Editing a nanobody against a 5'-deoxynucleotidase

The target, a bacterial 5'-deoxynucleotidase or one domain of it: MPDIDWEKIVKFVSEIYMLKRNRHEGFRLAGVEHPDSLADHITIAAQLAYIIGELEGLDGKTCATMVIFHDNGEVRTTDQHKVAARYIDKDKAEHQALTDQMDFLPPAIRTKIIDLYDQCENHSSPEGIVAKDADWLEAALQAKIYSEQGYQNLETWVQNVSQSLKTKSAKKLLAQIKVMDNFTTVWWKGLNISREEVYGK

The starting nanobody: QVQLVESGGGLVQAGDSLRLSCAASGRTDSLIVMGWFRQAPGKERERVASIQVDDGRTDYADSVKGRFTISRDNAKRTLYLQMNTLKPEDTAVYYCAAVDDDIDLYWGQGTQVTVSS

Predicted starting complex, target first:
Amino acid sequence: MPDIDWEKIVKFVSEIYMLKRNRHEGFRLAGVEHPDSLADHITIAAQLAYIIGELEGLDGKTCATMVIFHDNGEVRTTDQHKVAARYIDKDKAEHQALTDQMDFLPPAIRTKIIDLYDQCENHSSPEGIVAKDADWLEAALQAKIYSEQGYQNLETWVQNVSQSLKTKSAKKLLAQIKVMDNFTTVWWKGLNISREEVYGK
Amino acid sequence: QVQLVESGGGLVQAGDSLRLSCAASGRTDSLIVMGWFRQAPGKERERVASIQVDDGRTDYADSVKGRFTISRDNAKRTLYLQMNTLKPEDTAVYYCAAVDDDIDLYWGQGTQVTVSS
Repeated sequence: MPDIDWEKIVKFVSEIYMLKRNRHEGFRLAGVEHPDSLADHITIAAQLAYIIGELEGLDGKTCATMVIFHDNGEVRTTDQHKVAARYIDKDKAEHQALTDQMDFLPPAIRTKIIDLYDQCENHSSPEGIVAKDADWLEAALQAKIYSEQGYQNLETWVQNVSQSLKTKSAKKLLAQIKVMDNFTTVWWKGLNISREEVYGK
Repeated sequence: QVQLVESGGGLVQAGDSLRLSCAASGRTDSLIVMGWFRQAPGKERERVASIQVDDGRTDYADSVKGRFTISRDNAKRTLYLQMNTLKPEDTAVYYCAAVDDDIDLYWGQGTQVTVSS
């Protein structure tokens, strides 16, 4: 029976709180001053991965779990926007950071997380393809929200994601959003929330 | 790569019916969803109806449900909007929209619908 090094697990847990502090830096290039955190992005992207995975007839739990861990290297490297990536080997740095971070975890858990990470980043399984689509799709939808809030020059985010998506379900979701009025508010404008029904008179 | 041309707009009385057409040309086999939007003066463009190209499933804005019907003739590559029981608030420029399998959005030039009371 392997001994658990609980001190190392506490270090891992402490480290991943940086996901709540590190920003989604690509949006700063568009002038977004307070972009969403990596944790904000991961939370929504993981739900998208679950849904798309199930729609594709795959294991949505596996797809979501891939997304949950896919940005862990960015705890140490931060999220490097495309201009910064011209001056550093971003992919190598993020992979090395993830690998070093996983040394805090028991070997069996470490192996499983690295395998999930590699499948997502390399598109090497159907679930990995779904996870990557969900990751990209979340960024496009967040860009659309910022655009609807009045930020300019975000059209290329949505266009680039549109061209990169591989799964039928992710494509249909984004295509449906494009034929709707407004993404940010569409969920509640069809609810029965008239003043009379909410307040009684 | 896809061109959309609307027709069928005009001036009508409240309670009248009108049918809009949208002729699609170019790489129309790649389209996955089409729809109608409208824009009244001083207002934002809003969705009226949409249709899935593969299975014909439709969706409608609440303001037009029961009065408007979207349909598509696959052989003619034409999208229709049948507008019944028209109201003055339906007055707008109506636009055809389409999305292809690369998720590119195409717009027509628009056709004016004016409903007088």

The site lay near the target's C-terminal end, mostly on helices, where lysines 168, 171, 172 and 178 mingled with nonpolar Leu174, Ala175 and Val179. In the starting binder, Ile32, Val33, Phe37 and Val99 rested on Ala175 or Val179, Gln52 and Asp54 engaged Lys172, and Ile103 lay among several helical residues. Numbering is sequential along each chain, not by an antibody scheme.

Every structure and outcome here is a computed prediction, not a laboratory measurement. Each trial was compared with the parent, meaning the best design up to that point.

Trial 1. For Asp54→Ala/Asp102→Tyr in the binder, the predicted binding verdict was a step down. Asp54, in CDR2, had formed a salt bridge with the target's Lys172, while Asp102, in CDR3, had only grazed Ser162 and Gln163. The variant could not be placed reliably on the target. Alanine cannot pair with a lysine, which may have mattered, but the two edits could not be separated.

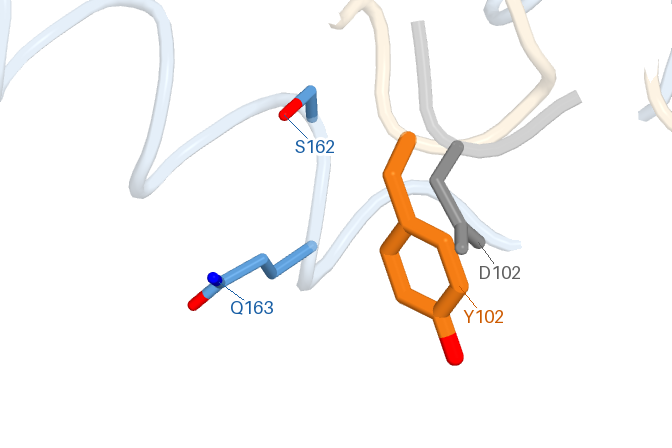
Asp102→Tyr near the target's Ser162 and Gln163, with the old side chain in gray, the new one in orange and target residues in blue. These views use one predicted model apiece and draw its polar contacts as dashes; the description keeps to bonds found in a majority of the models.

Trial 2. Against the parent, the Asp54→Glu variant lost on predicted affinity. Glutamate kept the negative charge that had paired with the target's Lys172 and added one carbon of reach, yet no trustworthy binding arrangement emerged. Charge alone was apparently not enough in this parent, though there were no new contacts to show why.

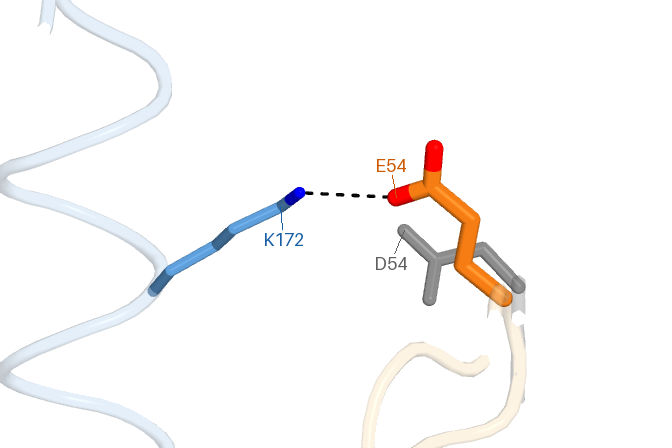
Asp54→Glu beside the target's Lys172.

Trial 3. Ser50→Asn/Gln52→Asp came out as affinity-enhancing in the prediction. In CDR2, Ser50 had hardly reached the target's Gln176 and Val179, whereas the larger asparagine hydrogen-bonded to the first and packed against the second. Position 52 traded hydrogen bonds to Lys172 and Gln176 for a salt bridge with Lys172. The pair seemed to divide the work, giving the glutamine an amide partner and the lysine an acidic one. Both edits were carried forward.

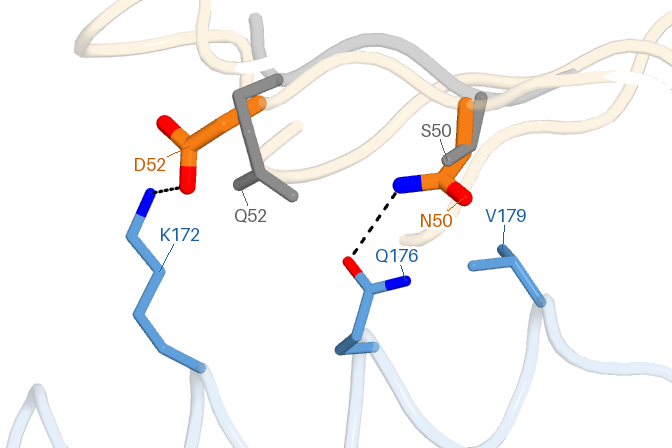
Ser50→Asn/Gln52→Asp with the target's Lys172, Gln176 and Val179.

Trial 4. With Asp52→Glu/Ile103→Glu, the modelled grip on the target loosened sharply. The binder's Asp52 had paired with Lys172. Ile103, in CDR3, had nestled among the target's Ser162, Lys171, Leu174, Ala175 and Lys178, with a backbone hydrogen bond to Lys178. The variant had no dependable placement. Burying a charge against leucine and alanine was a plausible cost, although the longer acid at 52 may have contributed.

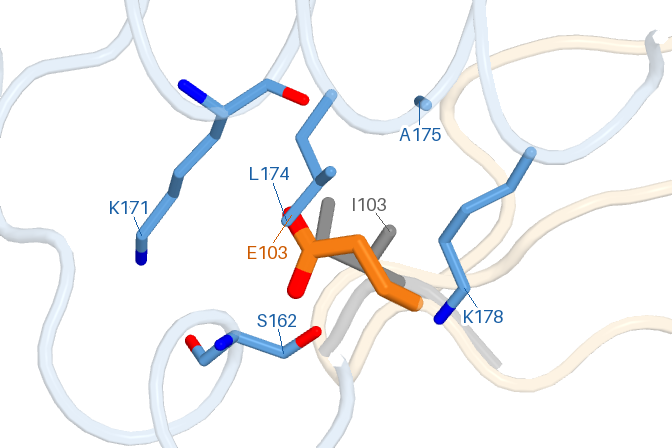
Ile103→Glu among the target's Ser162, Lys171, Leu174, Ala175 and Lys178.

Trial 5. The computed verdict on Asp59→Glu/Ile103→Arg was much weaker binding. Asp59, in CDR2, had made no lasting contact with the target, so suspicion fell on the arginine. It brought a positive charge to a partly nonpolar pocket flanked by the target's Lys171 and Lys178. Again, the binder's position was left uncertain.

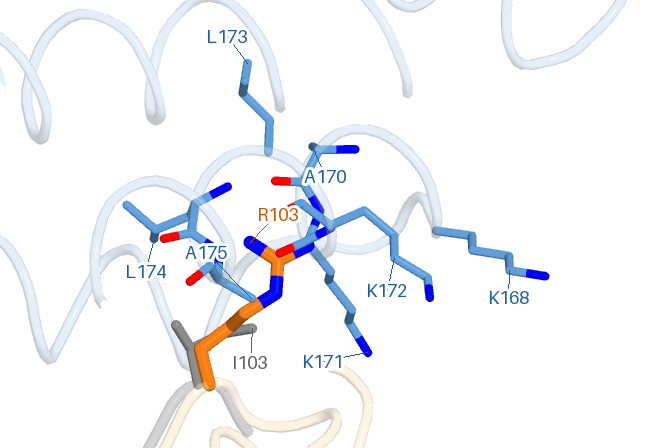
Ile103→Arg, laid onto the parent's pose, near target residues including Lys171, Leu174 and Ala175.

Trial 6. Asp101→Tyr/Ile103→Trp roughly tied with the parent on predicted affinity. In CDR3, Tyr101 packed and made a backbone hydrogen bond with the target's Lys171, which the aspartate had only brushed. Trp103 reached Glu155, Val158 and Gln159 and hydrogen-bonded to Leu174's backbone, but gave up isoleucine's packing on Lys171 and Ala175. Elsewhere, the binder's Ile32, Asp55 and Val99 gained contacts with lysines, while Arg47 lost its backbone hydrogen bond to Asp181. The wider footprint brought no clear benefit, and the parent stayed.

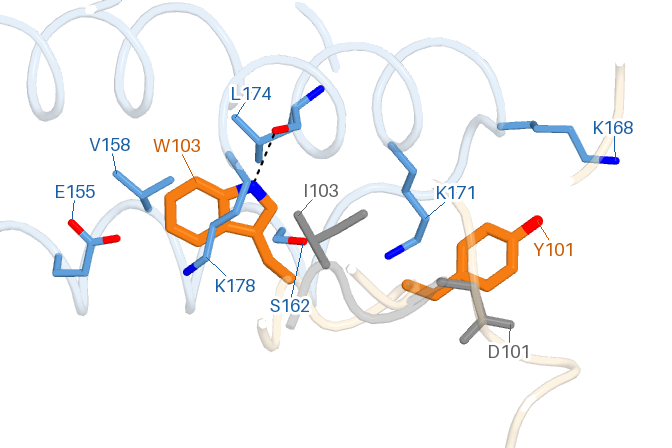
Asp101→Tyr/Ile103→Trp with target residues including Glu155, Val158, Lys171, Leu174 and Lys178.

Trial 7. Val33→Ile was predicted to enhance affinity. This CDR1 residue kept its packing on the target's Ala175 and Val179 and now met Gln176 too. The extra carbon probably filled spare room against the helix while preserving valine's branched, nonpolar character. The variant became the parent.

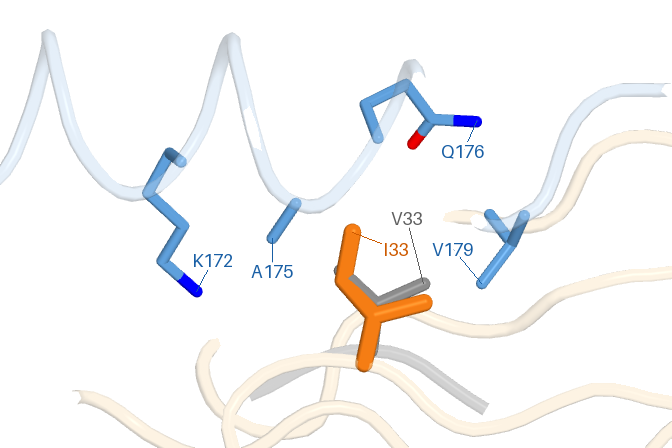
Val33→Ile facing the target's Lys172, Ala175, Gln176 and Val179.

Trial 8. The expected grip of Asn50→Ser/Asp102→Phe slackened. Returning to serine removed the hydrogen bond to the target's Gln176 and the packing on Val179, leaving only glancing contact. Phe102 merely skimmed Ser162, much as the aspartate had skimmed that area. The loss at 50 looked the likelier cause, and the new ring offered little in exchange.

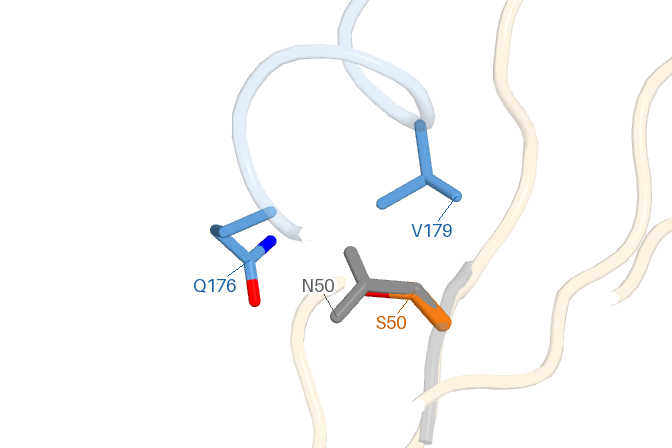
Asn50→Ser opposite the target's Gln176 and Val179.

Trial 9. For Ile33→Ser/Leu105→Gln, the verdict was a steep fall in predicted binding. Ile33 had covered the target's Ala175, Gln176 and Val179, while Leu105, in CDR3, had lightly touched Lys178. No convincing complex emerged. Both edits made a nonpolar side chain polar, and a small serine seemed especially ill suited to covering alanine and valine.

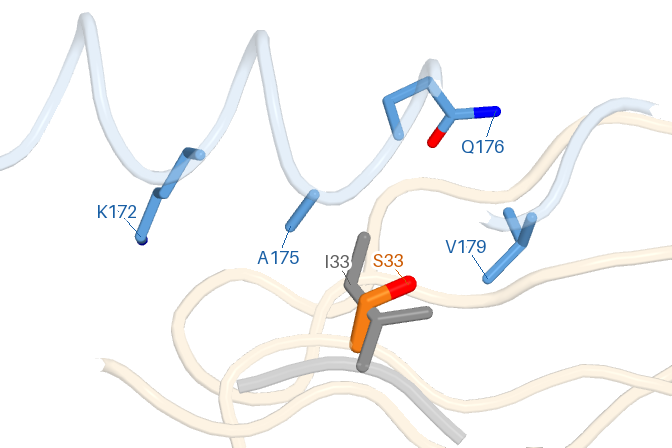
Ile33→Ser near the target's Lys172, Ala175, Gln176 and Val179.

Trial 10. Against the parent, Ile103→Arg lost heavily on computed affinity. Isoleucine's snug seat by the target's Leu174 and Ala175 gave way to an unresolved placement. This time arginine came alone, so it was sufficient to cause the drop. Together with trial 4, that suggested the pocket disfavored either charge, despite the lysines on its rim.

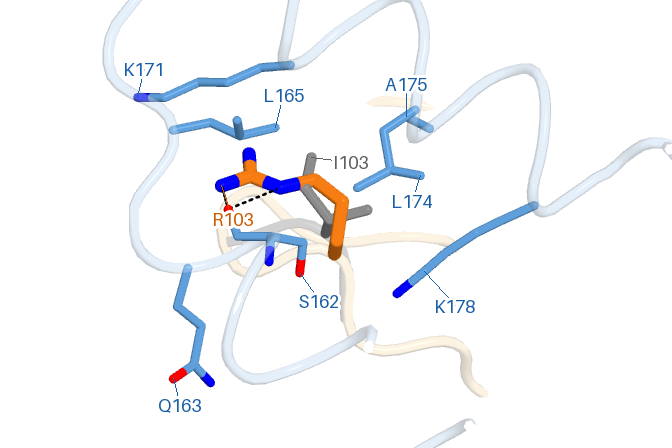
Ile103→Arg amid target residues including Ser162, Lys171, Leu174, Ala175 and Lys178.

Trial 11. Ile103→Leu registered as affinity-enhancing in the model. Leucine kept the packing on the target's Ser162, Lys171, Leu174 and Ala175, and the backbone hydrogen bond to Lys178. It no longer packed on Lys178, and the binder's Asp104 lost a hydrogen bond to Gln159, so the contacts did not explain the gain. Branching one carbon farther from the backbone may simply have fitted better. Leu103 was kept.

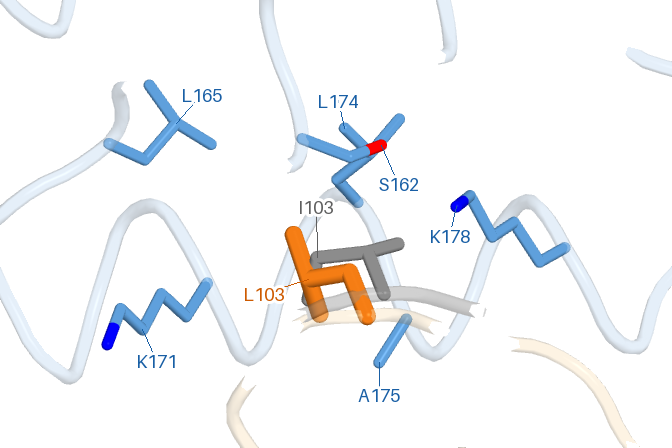
Ile103→Leu surrounded by the target's Ser162, Leu165, Lys171, Leu174, Ala175 and Lys178.

Trial 12. With Ile32→Leu/Asp54→Glu/Leu105→Met, the predicted grip tightened. Leu32, in CDR1, added the target's Lys171 to its contact with Ala175. The long, flexible Met105 settled onto Lys178 and Val179, and the binder's Val99 also gained packing on Lys178. Lysine's hydrocarbon stem can make a good surface for such side chains. Glu54 preserved the salt bridges that Asp54 by now made with Lys168 and Lys172. Given trial 2, glutamate either suited this parent better or was offset by its companions. All three were carried forward.

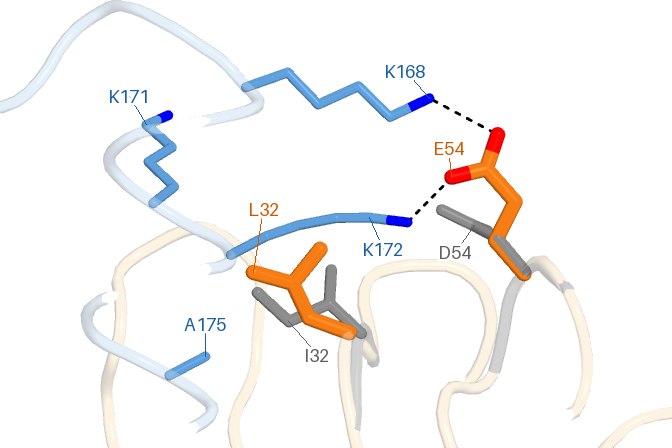
Ile32→Leu/Asp54→Glu with the target's Lys168, Lys171, Lys172 and Ala175.

Trial 13. The modelled verdict on Asp102→Ser was essentially no change. Both side chains only brushed the target's Ser162, and a new hydrogen bond from the binder's Arg57 to Gln176 brought no evident advantage. The charge at this peripheral position appeared dispensable. The parent was retained.

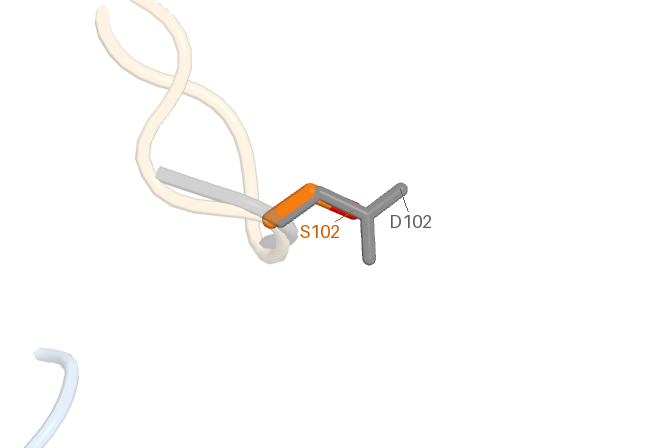
Asp102→Ser, with no target residue close enough to be drawn.

Trial 14. Asp29→Glu/Asn50→Ser trailed the parent on expected affinity. Neither acid at 29, in CDR1, held a steady contact. Ser50 again surrendered the hydrogen bond to the target's Gln176 and the packing on Val179, and the binder's Met105 also slipped off Val179. The echo of trial 8 strengthened the case for asparagine, although the reversion was never tested alone.

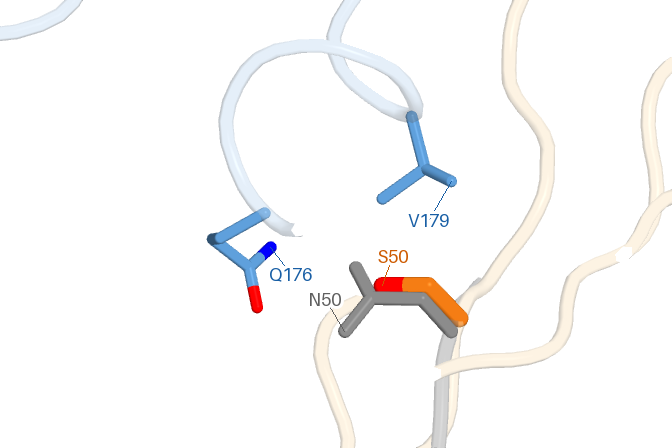
Asn50→Ser beside the target's Gln176 and Val179.

Trial 15. Ile33→Val/Leu103→Gln was computed to be affinity-lowering. Val33 lost touch with the target's Gln176, undoing trial 7. Gln103 hydrogen-bonded to the backbone of Lys171 and Ala175 instead of packing on them. Elsewhere, the binder's Asp101 lost its backbone hydrogen bond to Lys171, Arg47 met Met180, and Glu46 escaped a like-charge approach to Asp181. The new polar bonds apparently did not repay the lost packing, though either edit could have been responsible.

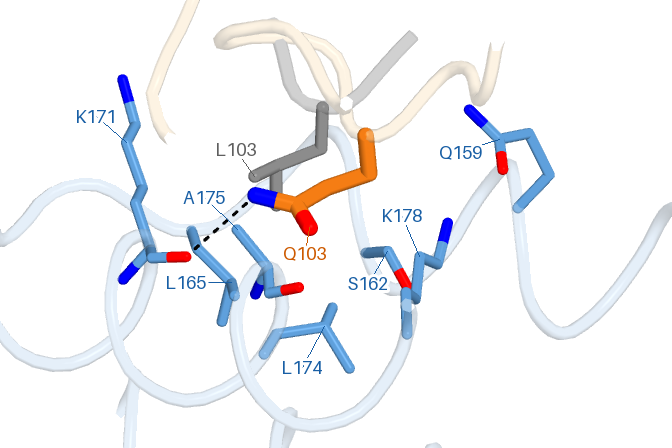
Leu103→Gln among target residues including Ser162, Lys171, Leu174, Ala175 and Lys178.

Trial 16. The modelled grip of Asp55→Ser/Arg57→Ile grew firmer. Neither CDR2 position held a consistent target contact before or after, and the binder's Val99 lost its packing on Lys178, so the interface offered no explanation. Removing two charges might have altered the loop's preferred shape, but that was only a guess. This variant became the parent.

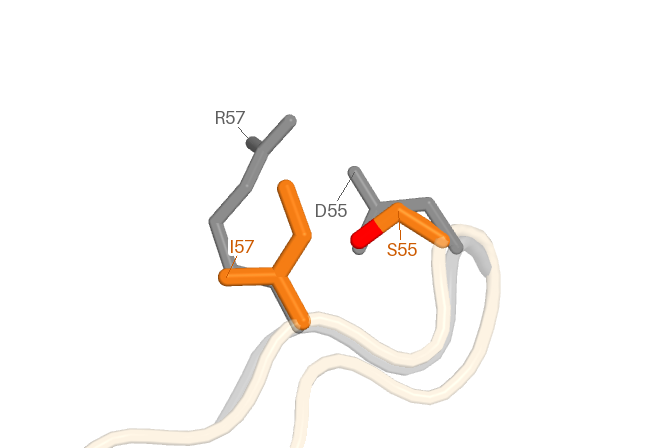
Asp55→Ser/Arg57→Ile, with no target residue near enough to appear.

Trial 17. For Asp102→His/Leu103→Tyr, the verdict was weaker predicted binding. His102 went from aspartate's faint contact to backbone hydrogen bonds with the target's Gln159 and Ser162, plus packing on Gln163. Tyr103 picked up Val158, Gln159 and Lys178 but left Lys171 and Ala175, much as tryptophan had. The binder's Asp104 gained a hydrogen bond to Gln159 and Glu46 moved away from Asp181, but Ile33 lost Gln176 and Arg47 lost its bond to Asp181. The rings may have drawn the binder away from its central contacts.

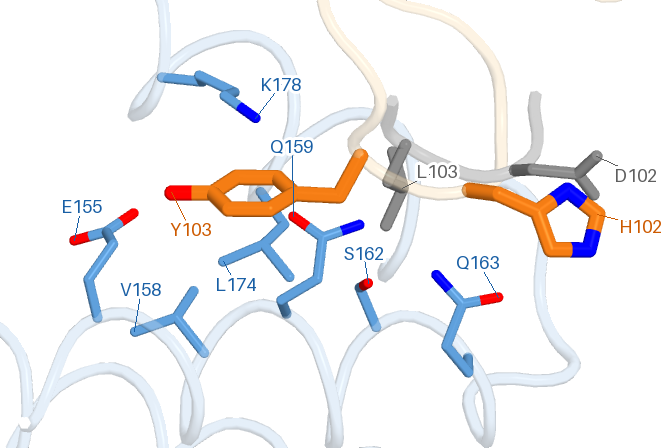
Asp102→His/Leu103→Tyr with target residues including Val158, Gln159, Ser162, Gln163, Leu174 and Lys178.

The best design overall came from trial 16. It had a confidently modelled interface and was predicted to bind far better than the start, carrying Val33→Ile/Ile32→Leu in CDR1, Ser50→Asn/Gln52→Asp/Asp54→Glu/Asp55→Ser/Arg57→Ile in CDR2 and Ile103→Leu/Leu105→Met in CDR3.

Its sequence: QVQLVESGGGLVQAGDSLRLSCAASGRTDSLLIMGWFRQAPGKERERVANIDVESGITDYADSVKGRFTISRDNAKRTLYLQMNTLKPEDTAVYYCAAVDDDLDMYWGQGTQVTVSS

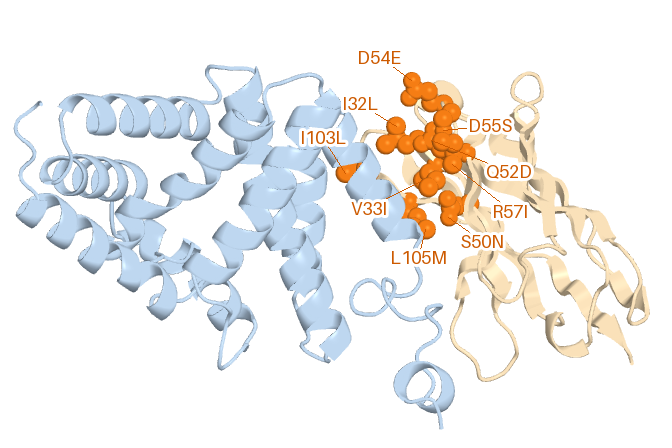
The whole final complex, with the target in pale blue, the binder in pale orange and side chains that differ from the start as orange spheres.

For this target, the predictions favored nonpolar cover over Leu174, Ala175 and Val179 and the neighboring lysine stems. The binder's Leu103 and Ile33 had the clearest support, each from a single edit, and were joined by Leu32, Phe37, Val99 and Met105. Around that core, the preferred design placed asparagine at 50 for the target's Gln176 and acids at 52 and 54 for Lys172 and Lys168, with the better acid length at 54 unsettled. Backbone hydrogen bonds from binder positions 47, 101 and 103 completed the interface.

The predictions argued most strongly against a charge at binder position 103. Glutamine or an aromatic ring there brought no gain in the combinations tried, and variants that shrank 33 or 50, or removed the acid at 54, fell behind. Position 102 offered little. What the target appeared to want was well-fitted aliphatic side chains at the center, with acids placed where they could reach the lysines' charged tips.